# Designing a minibinder against Burkholderia 2-oxoglutarate dehydrogenase

The target is 2-oxoglutarate dehydrogenase from Burkholderia.

Target sequence: MQVQDLTGASLDDWVAVAEGHDAPRADASGCTSIRSAGGAPAPFAPSTSWTDGGPIVERLPFAAFERDGGHGAWRAVLHRAVPAAGERCTFNQSGSTLLIAAMRTLVASTFGDDVPDLDMARPR

Starting binder sequence: DREAFRRALRFFRDFRRGTPAERREILRRFGEELRRAERRGVSPEIIRFWRRIYRADVARLRANQ

This is the structural model for those sequences.
Amino acid sequence: MQVQDLTGASLDDWVAVAEGHDAPRADASGCTSIRSAGGAPAPFAPSTSWTDGGPIVERLPFAAFERDGGHGAWRAVLHRAVPAAGERCTFNQSGSTLLIAAMRTLVASTFGDDVPDLDMARPR
Amino acid sequence: DREAFRRALRFFRDFRRGTPAERREILRRFGEELRRAERRGVSPEIIRFWRRIYRADVARLRANQ
Repeated sequence: MQVQDLTGASLDDWVAVAEGHDAPRADASGCTSIRSAGGAPAPFAPSTSWTDGGPIVERLPFAAFERDGGHGAWRAVLHRAVPAAGERCTFNQSGSTLLIAAMRTLVASTFGDDVPDLDMARPR
Repeated sequence: DREAFRRALRFFRDFRRGTPAERREILRRFGEELRRAERRGVSPEIIRFWRRIYRADVARLRANQ
């Protein structure tokens, strides 16, 4: 699955993995849920909620958020050190909102341009 | 596959948090776990993905030498 195609709970699941949370779980409505420090499940929607996504965007070294030409898409640009390359690498992804673009860029910077389907991680 | 995936996630998190010495041992165990998962018949797509992550982490460790 291409990271550029991730949206909704699929994107939020991979963001949770990238942020070091426990394996994400679907709640009753199919939304991503993570465990807080106290072990209680909590909703996690960084691609659509500024409450969840804002702290991530602020913490990471995003260089730019750009309105892509044409149809109002956003592009997020992230510079991260890649020790294997011995230099900083640039990651960028697009999305219909700033949060979607930012969260896709985080996932790409962590796992590359494609990821497996996380259906295997959902509740039984 | 679920348990294999969850174990790999733990190695992923632990590597990012570890000291250089801890990272070396974590990668050794991660490599062993991937070989075991492959022998158990875990999906090749999942194995290929985590081997890609594993190789990147080996490269990160070597860059610190």

Every structure and every effect on binding described here is a computational prediction, not a measurement.

## The surface around target Trp14 and Pro116

The first design carries E3D, which is predicted to make little difference to affinity. Neither glutamate nor the shorter aspartate holds a steady contact with the target from this position in binder helix 1. The starting sequence remains the best design so far.

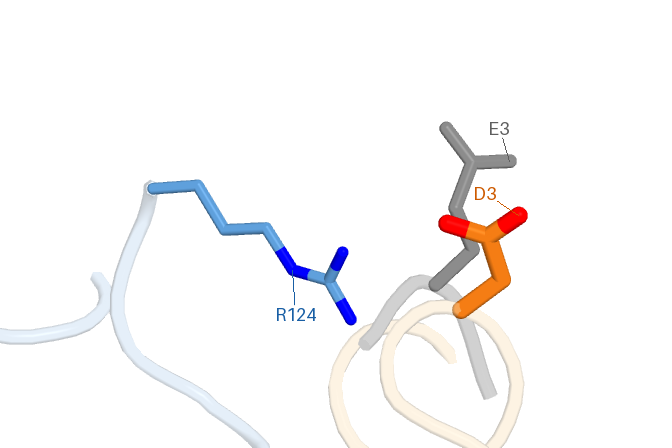
E3D near target Arg124, with the old side chain in gray, the new one in orange and target residues in blue. Throughout, dashed lines are the polar contacts of just the one model drawn; some don't hold up in repeat predictions, and the text doesn't count them.

Together, F5L, R13P and R52N appear to compromise predicted binding. Binder Phe5 originally rests against target Trp14, Pro116, Leu118 and Met120, while binder Arg13 and Arg52 form salt bridges to target Asp22 and Asp114. The mutant cannot be placed reliably. Lost bulk, lost charge and a helix-disrupting proline could all contribute, and the mutations are dropped.

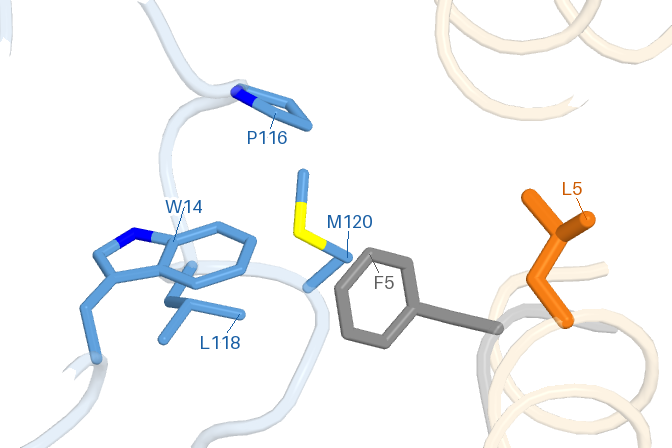
F5L laid onto the earlier design's pose, with target Trp14, Pro116, Leu118 and Met120.

Introducing F5L, L9A and E45R lowers the expected affinity. Besides shrinking Phe5, this design trims binder Leu9, which lay against target Val17, and reverses the charge of binder Glu45, beside target Pro116. No dependable pose emerges. A thinner hydrophobic face on helix 1 is a plausible cause, and the design is set aside.

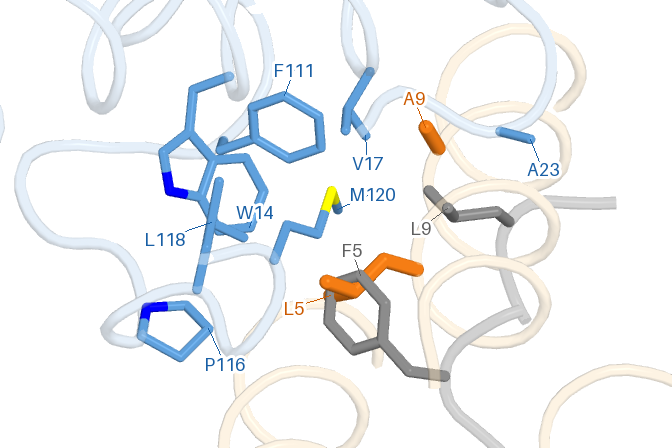
F5L and L9A among target Trp14, Val17, Phe111, Pro116, Leu118 and Met120.

R6Q, R17E and F49A render the modelled binder far less sticky, and are not kept. Binder Arg6 and Arg17 only graze target Ala121 and Gly20, whereas Phe49, in binder helix 3, nestles among target Trp14, Phe111, Val115 and Pro116. Losing that ring is the likeliest explanation, although the mutations are not separated and the new pose is uncertain.

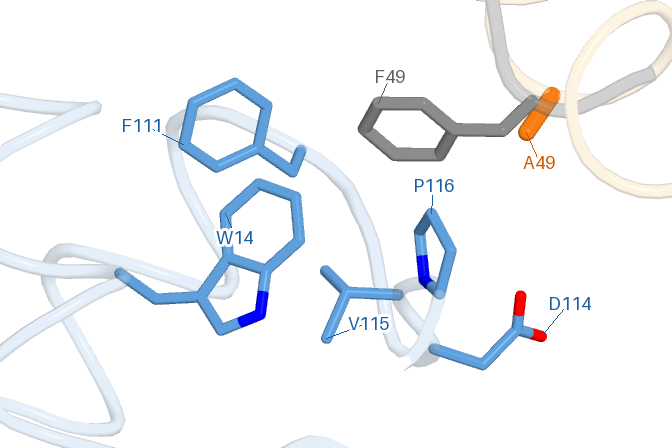
F49A laid onto the earlier design's pose, with target Trp14, Phe111, Val115 and Pro116.

Applied alone, E45K is predicted to be roughly neutral. Binder Glu45 leans on target Pro116, and the lysine only brushes target Met1, Val115 and Pro116. Tolerance of either charge suggests that this position contributes little by itself. The glutamate stays.

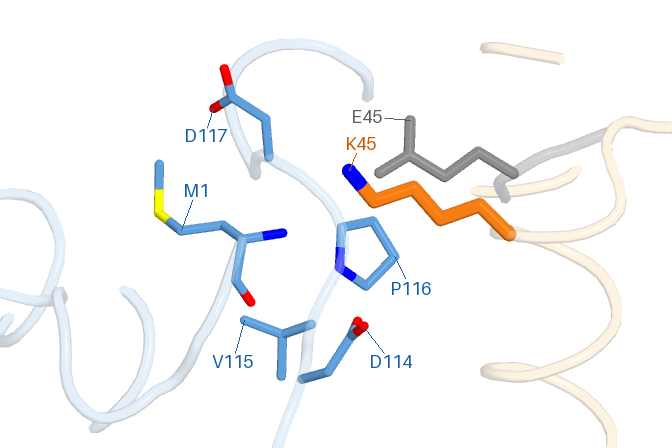
E45K with target Met1, Asp114, Val115 and Pro116.

## Target Phe111 and its surroundings

Modelling suggests that the binder roughly retains its affinity with F12L, E45K and R52I. Binder Leu12 keeps the phenylalanine's contact with target Phe111 but not with Thr110, and binder Ile52 lies against Phe111 in place of the arginine's polar bonds. Binder Lys45 now forms the salt bridge to target Asp114, perhaps compensating for Arg52. The best design so far is unchanged.

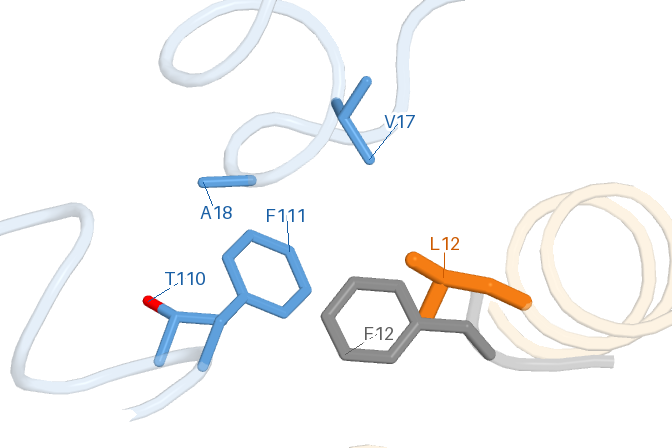
F12L with target Val17, Ala18, Thr110 and Phe111.

The combination of E45A, F49V and R52E is flagged for a predicted loss of affinity and is discarded. Valine offers much less surface than binder Phe49 did to target Trp14 and Phe111, and glutamate puts a negative charge where binder Arg52 paired with target Asp114. Either could account for the absence of a reliable pose.

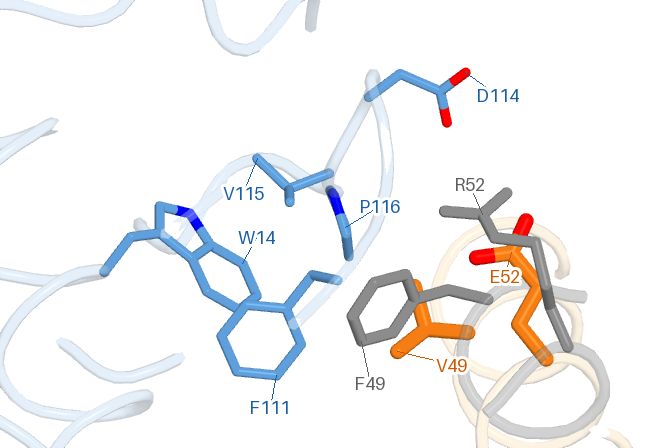
F49V and R52E laid onto the earlier design's pose, with target Trp14, Phe111, Asp114 and Pro116.

L9M, E45S and A63I appear to weaken computed binding. The original binder residues touch target Val17, Pro116 and Pro83, respectively, and the mutant has no trustworthy placement. These modest contacts do not explain the loss, and none of the mutations is retained.

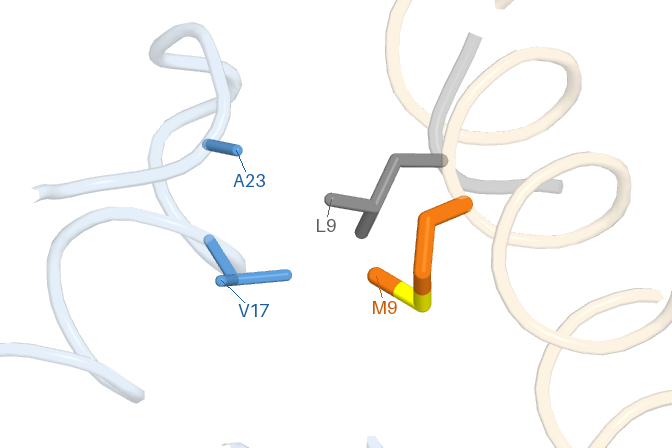
L9M with target Val17 and Ala23.

Introducing F12Y leaves the expected affinity about the same. The tyrosine still meets target Phe111 but no longer Thr110, and the pose shifts so that binder Arg2 loses its contact and backbone hydrogen bond with target Met120. The added hydroxyl brings no evident benefit, and Phe12 stays.

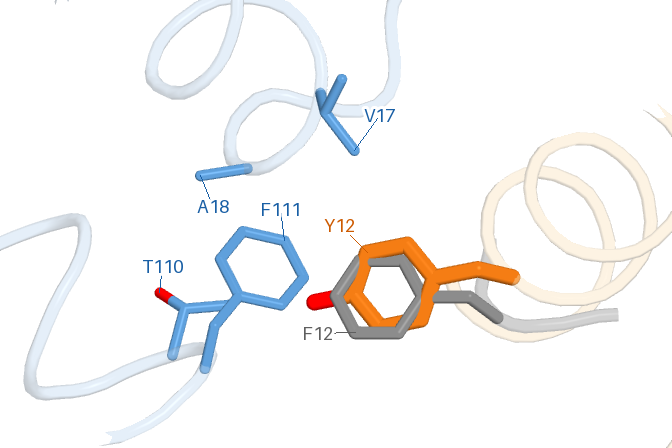
F12Y with target Val17, Ala18, Thr110 and Phe111.

F5Y, R13Y and R17G make the binder less sticky in the prediction, and are dropped. They add a hydroxyl to the largely nonpolar surroundings of binder Phe5, remove the salt bridge from binder Arg13 to target Asp22, and put a flexible glycine in helix 1. Without a settled pose, these possible costs cannot be told apart.

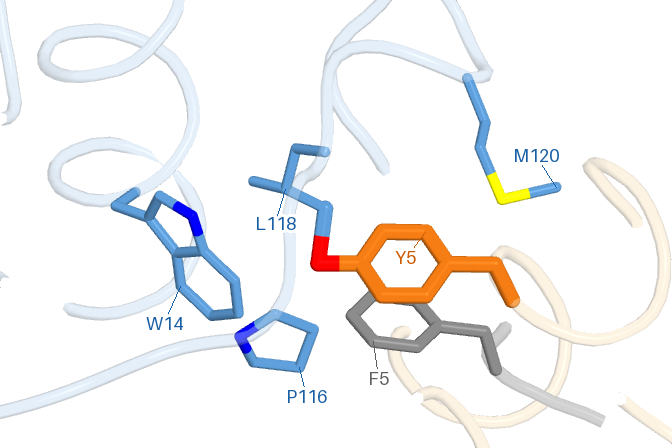
F5Y with target Trp14, Pro116, Leu118 and Met120.

Applied together, R6Q, F12H and F49A disfavor predicted binding and are not adopted. Binder Arg6 had only a glancing contact with target Ala121, but Phe12 and Phe49 both lay against target Phe111. The mutant's position is unresolved. Each design that shrinks Phe49 has fared worse, which suggests that its ring matters, though it is never changed alone.

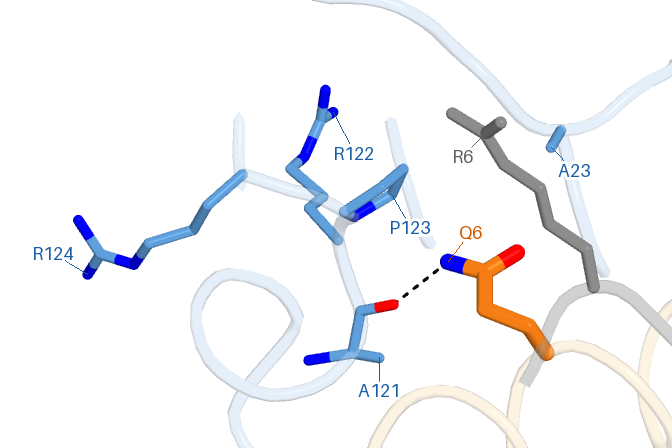
R6Q with target Ala121, Arg122, Pro123 and Arg124.

Modelling suggests a large gain in affinity with F12H, I53T and A63F. Binder His12 keeps the contact with target Phe111, gives up Thr110, and both touches target Ala18 and hydrogen bonds to its backbone. Binder Thr53 meets Phe111 as the isoleucine did, and binder Phe63 reaches target Ala81 where alanine touched Pro83. Binder Arg16 gains a salt bridge to target Glu19, while Arg52 loses its hydrogen bond to the Phe111 backbone.

Histidine, a flat ring that can also hydrogen bond, plausibly suits this boundary between nonpolar surface and exposed backbone, but its share of the gain is not isolated. This becomes the best design so far, and all three mutations are carried forward.

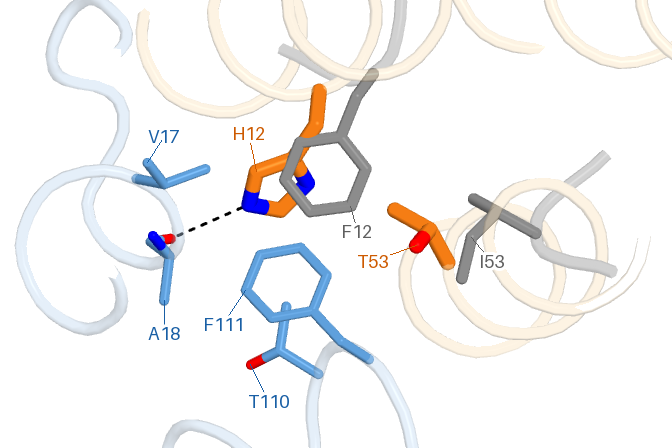
F12H and I53T with target Val17, Ala18, Thr110 and Phe111.

## The polar rim at target Glu19, Gly20 and Asp114

R17N registers as a probable neutral change in predicted affinity. In the best design so far, binder Arg17 hydrogen bonds to the backbone of target Gly20, and asparagine does the same. The bond evidently needs neither a long side chain nor a charge. Arg17 is retained.

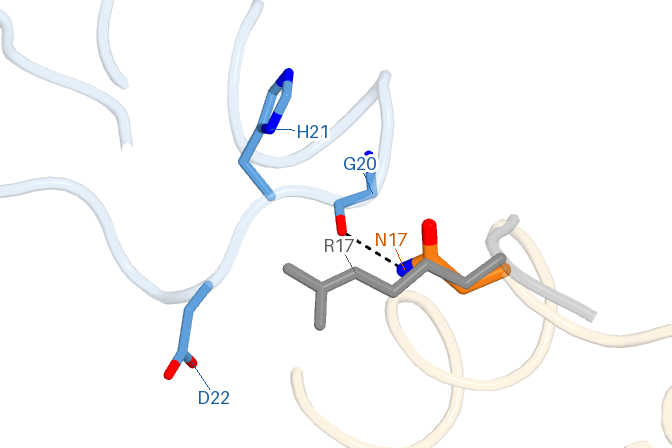
R17N with target Gly20, His21 and Asp22.

L9F, R16Y and R52E appear to compromise modelled binding severely, and are discarded. Binder Leu9 makes only light contacts, including target Trp14 and Val17. Binder Arg16 bonds to the target's Ala18 backbone and pairs with Glu19, while binder Arg52 pairs with Asp114. No credible pose results, and losing both salt bridges is a reasonable suspect, although phenylalanine might also crowd the interface.

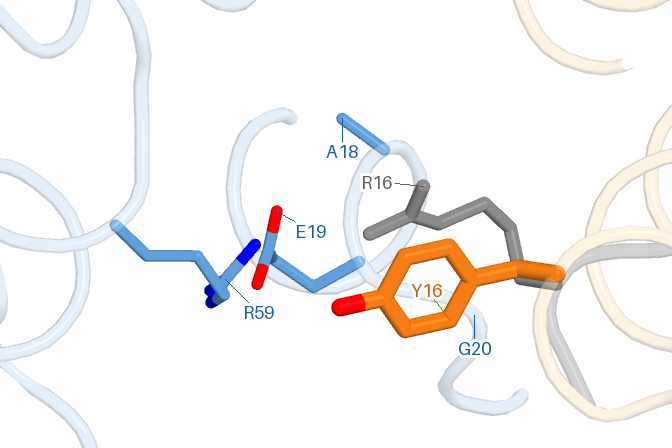
R16Y laid onto the earlier design's pose, with target Ala18, Glu19, Gly20 and Arg59.

Introducing R52L decreases the predicted affinity, so Arg52 stays. Leucine preserves the contact with target Phe111 but cannot form the salt bridge to Asp114. Binder Arg48 also trades its own salt bridge with Asp114 for a backbone hydrogen bond. Since the tolerated R52I came with Lys45 pairing to Asp114, this aspartate seems to need a positive partner.

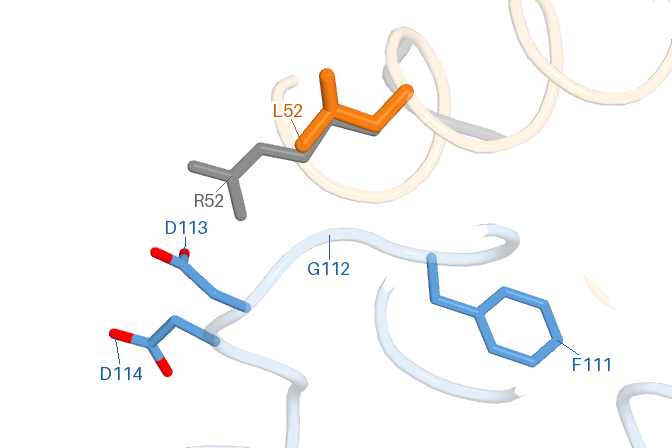
R52L with target Phe111, Gly112, Asp113 and Asp114.

## The target's C-terminal segment and the Ala18 site

R2W renders the binder far less sticky in the model and is not kept. Binder Arg2 hydrogen bonds to the backbone of target Met120 and Arg122, despite the nearby positive charge of Arg124. Tryptophan lies against target Pro116 and Met120 without those bonds. Binder Phe5 and Ile46 lose Met120, and Arg6 loses its bond to target Ala121, suggesting that the bulky ring unsettles this whole end of the interface.

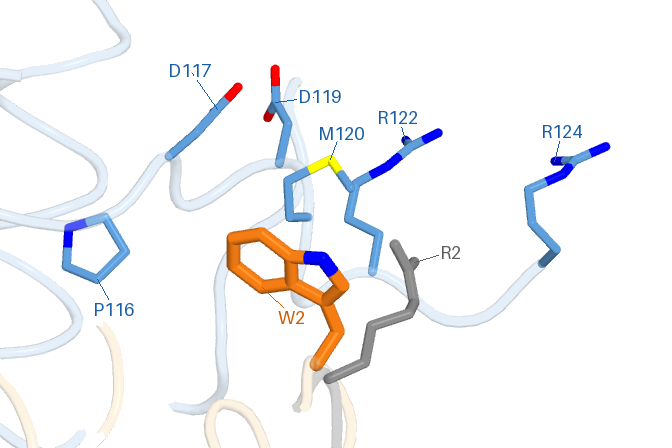
R2W with target Pro116, Met120, Arg122 and Arg124.

Applied to the best design so far, H12W strongly disfavors predicted binding. Tryptophan touches target Val17, Ala18, Thr110 and Phe111, and its backbone hydrogen bond goes to Val17 instead of Ala18. However, binder Arg52 and Thr53 lose Phe111, and Arg48 loses its salt bridge to target Asp114. The double ring probably displaces helix 3 from a site that accommodates smaller side chains. His12 stays.

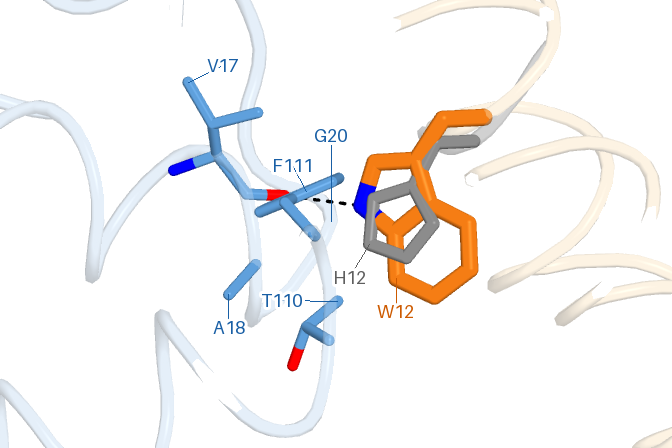
H12W with target Val17, Ala18, Thr110 and Phe111.

## The target loop around Val82

Modelling suggests that the binder gains affinity with F63A, which restores the starting residue. Binder Phe63 rested on target Ala81, whereas alanine only skims Ala81 and Val82. Binder Ala59 moves from target Pro83 to Arg80, and binder Arg62 exchanges a hydrogen bond to the Pro83 backbone for contact with Val82. Binder Arg60 is also no longer close to the like charge of target Arg80. A small residue may let the helix settle better against this loop. The mutation is carried into the new best design so far.

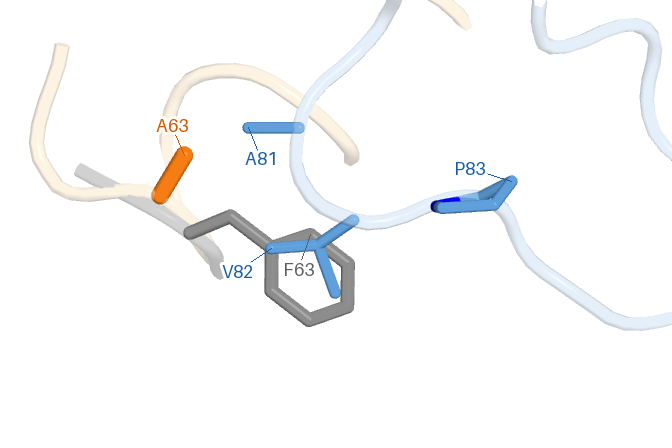
F63A with target Ala81, Val82 and Pro83.

R2E, A56L and A59L are flagged for a predicted affinity loss and are not adopted. Binder Glu2 still touches target Met120, but both it and Arg6 lose backbone hydrogen bonds to target Arg122. Binder Leu56 extends from target Thr110 to Phe91 and Phe111, and Leu59 meets Val82 instead of Arg80. Meanwhile binder Arg52 loses Phe111, Arg62 loses Val82, and Arg60 again approaches target Arg80. Lost hydrogen bonds, crowding or both may be responsible.

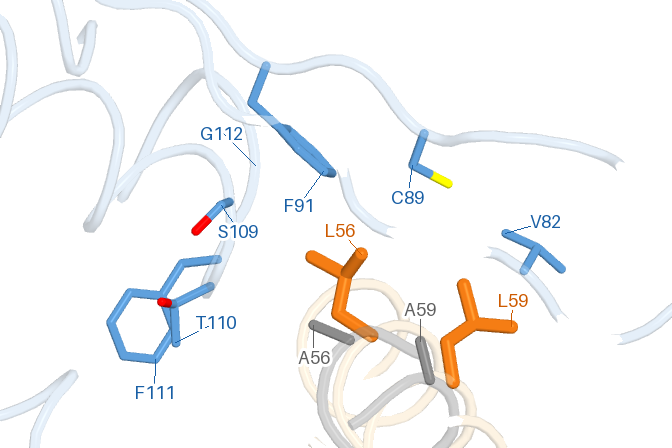
A56L and A59L with target Val82, Phe91, Thr110 and Phe111.

## What the target wants from a binder

The best design overall differs from the start only by F12H and I53T. It has a confidently modelled interface and is predicted to bind far better, a gain that belongs to the pair because neither mutation is tested alone.

Final binder sequence: DREAFRRALRFHRDFRRGTPAERREILRRFGEELRRAERRGVSPEIIRFWRRTYRADVARLRANQ

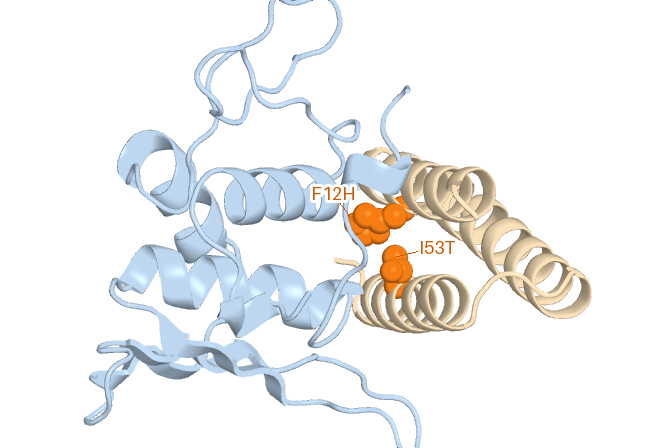
The final complex, with the target in pale blue, the binder in pale orange and side chains that differ from the start as orange spheres.

The predictions favor a hydrophobic center in which binder Phe5, Ile46 and Phe49 cover target Trp14, Phe111, Pro116, Leu118 and Met120. Both phenylalanines seem worth keeping, although the evidence comes from combined mutations. Beside target Phe111, the favored pairing is histidine at binder position 12, bonding to the Ala18 backbone, with threonine at position 53.

Around this center, the predictions favor arginines. Binder Arg2 and Arg6 hold the target backbone at Ala121 and Arg122, while binder Arg13, Arg16 and Arg52 pair with target Asp22, Glu19 and Asp114. Single mutations support Arg2 and Arg52 most directly. Binder positions 3, 17 and 45 are more permissive, accepting aspartate, asparagine and lysine, respectively.

The predictions disfavor tryptophan at binder positions 2 and 12, and leaving target Asp114 without a positive partner. They prefer alanine to phenylalanine at binder position 63 and, less certainly, to leucine at 56 and 59. On this target, a larger side chain that gains contacts of its own often costs its neighbors theirs.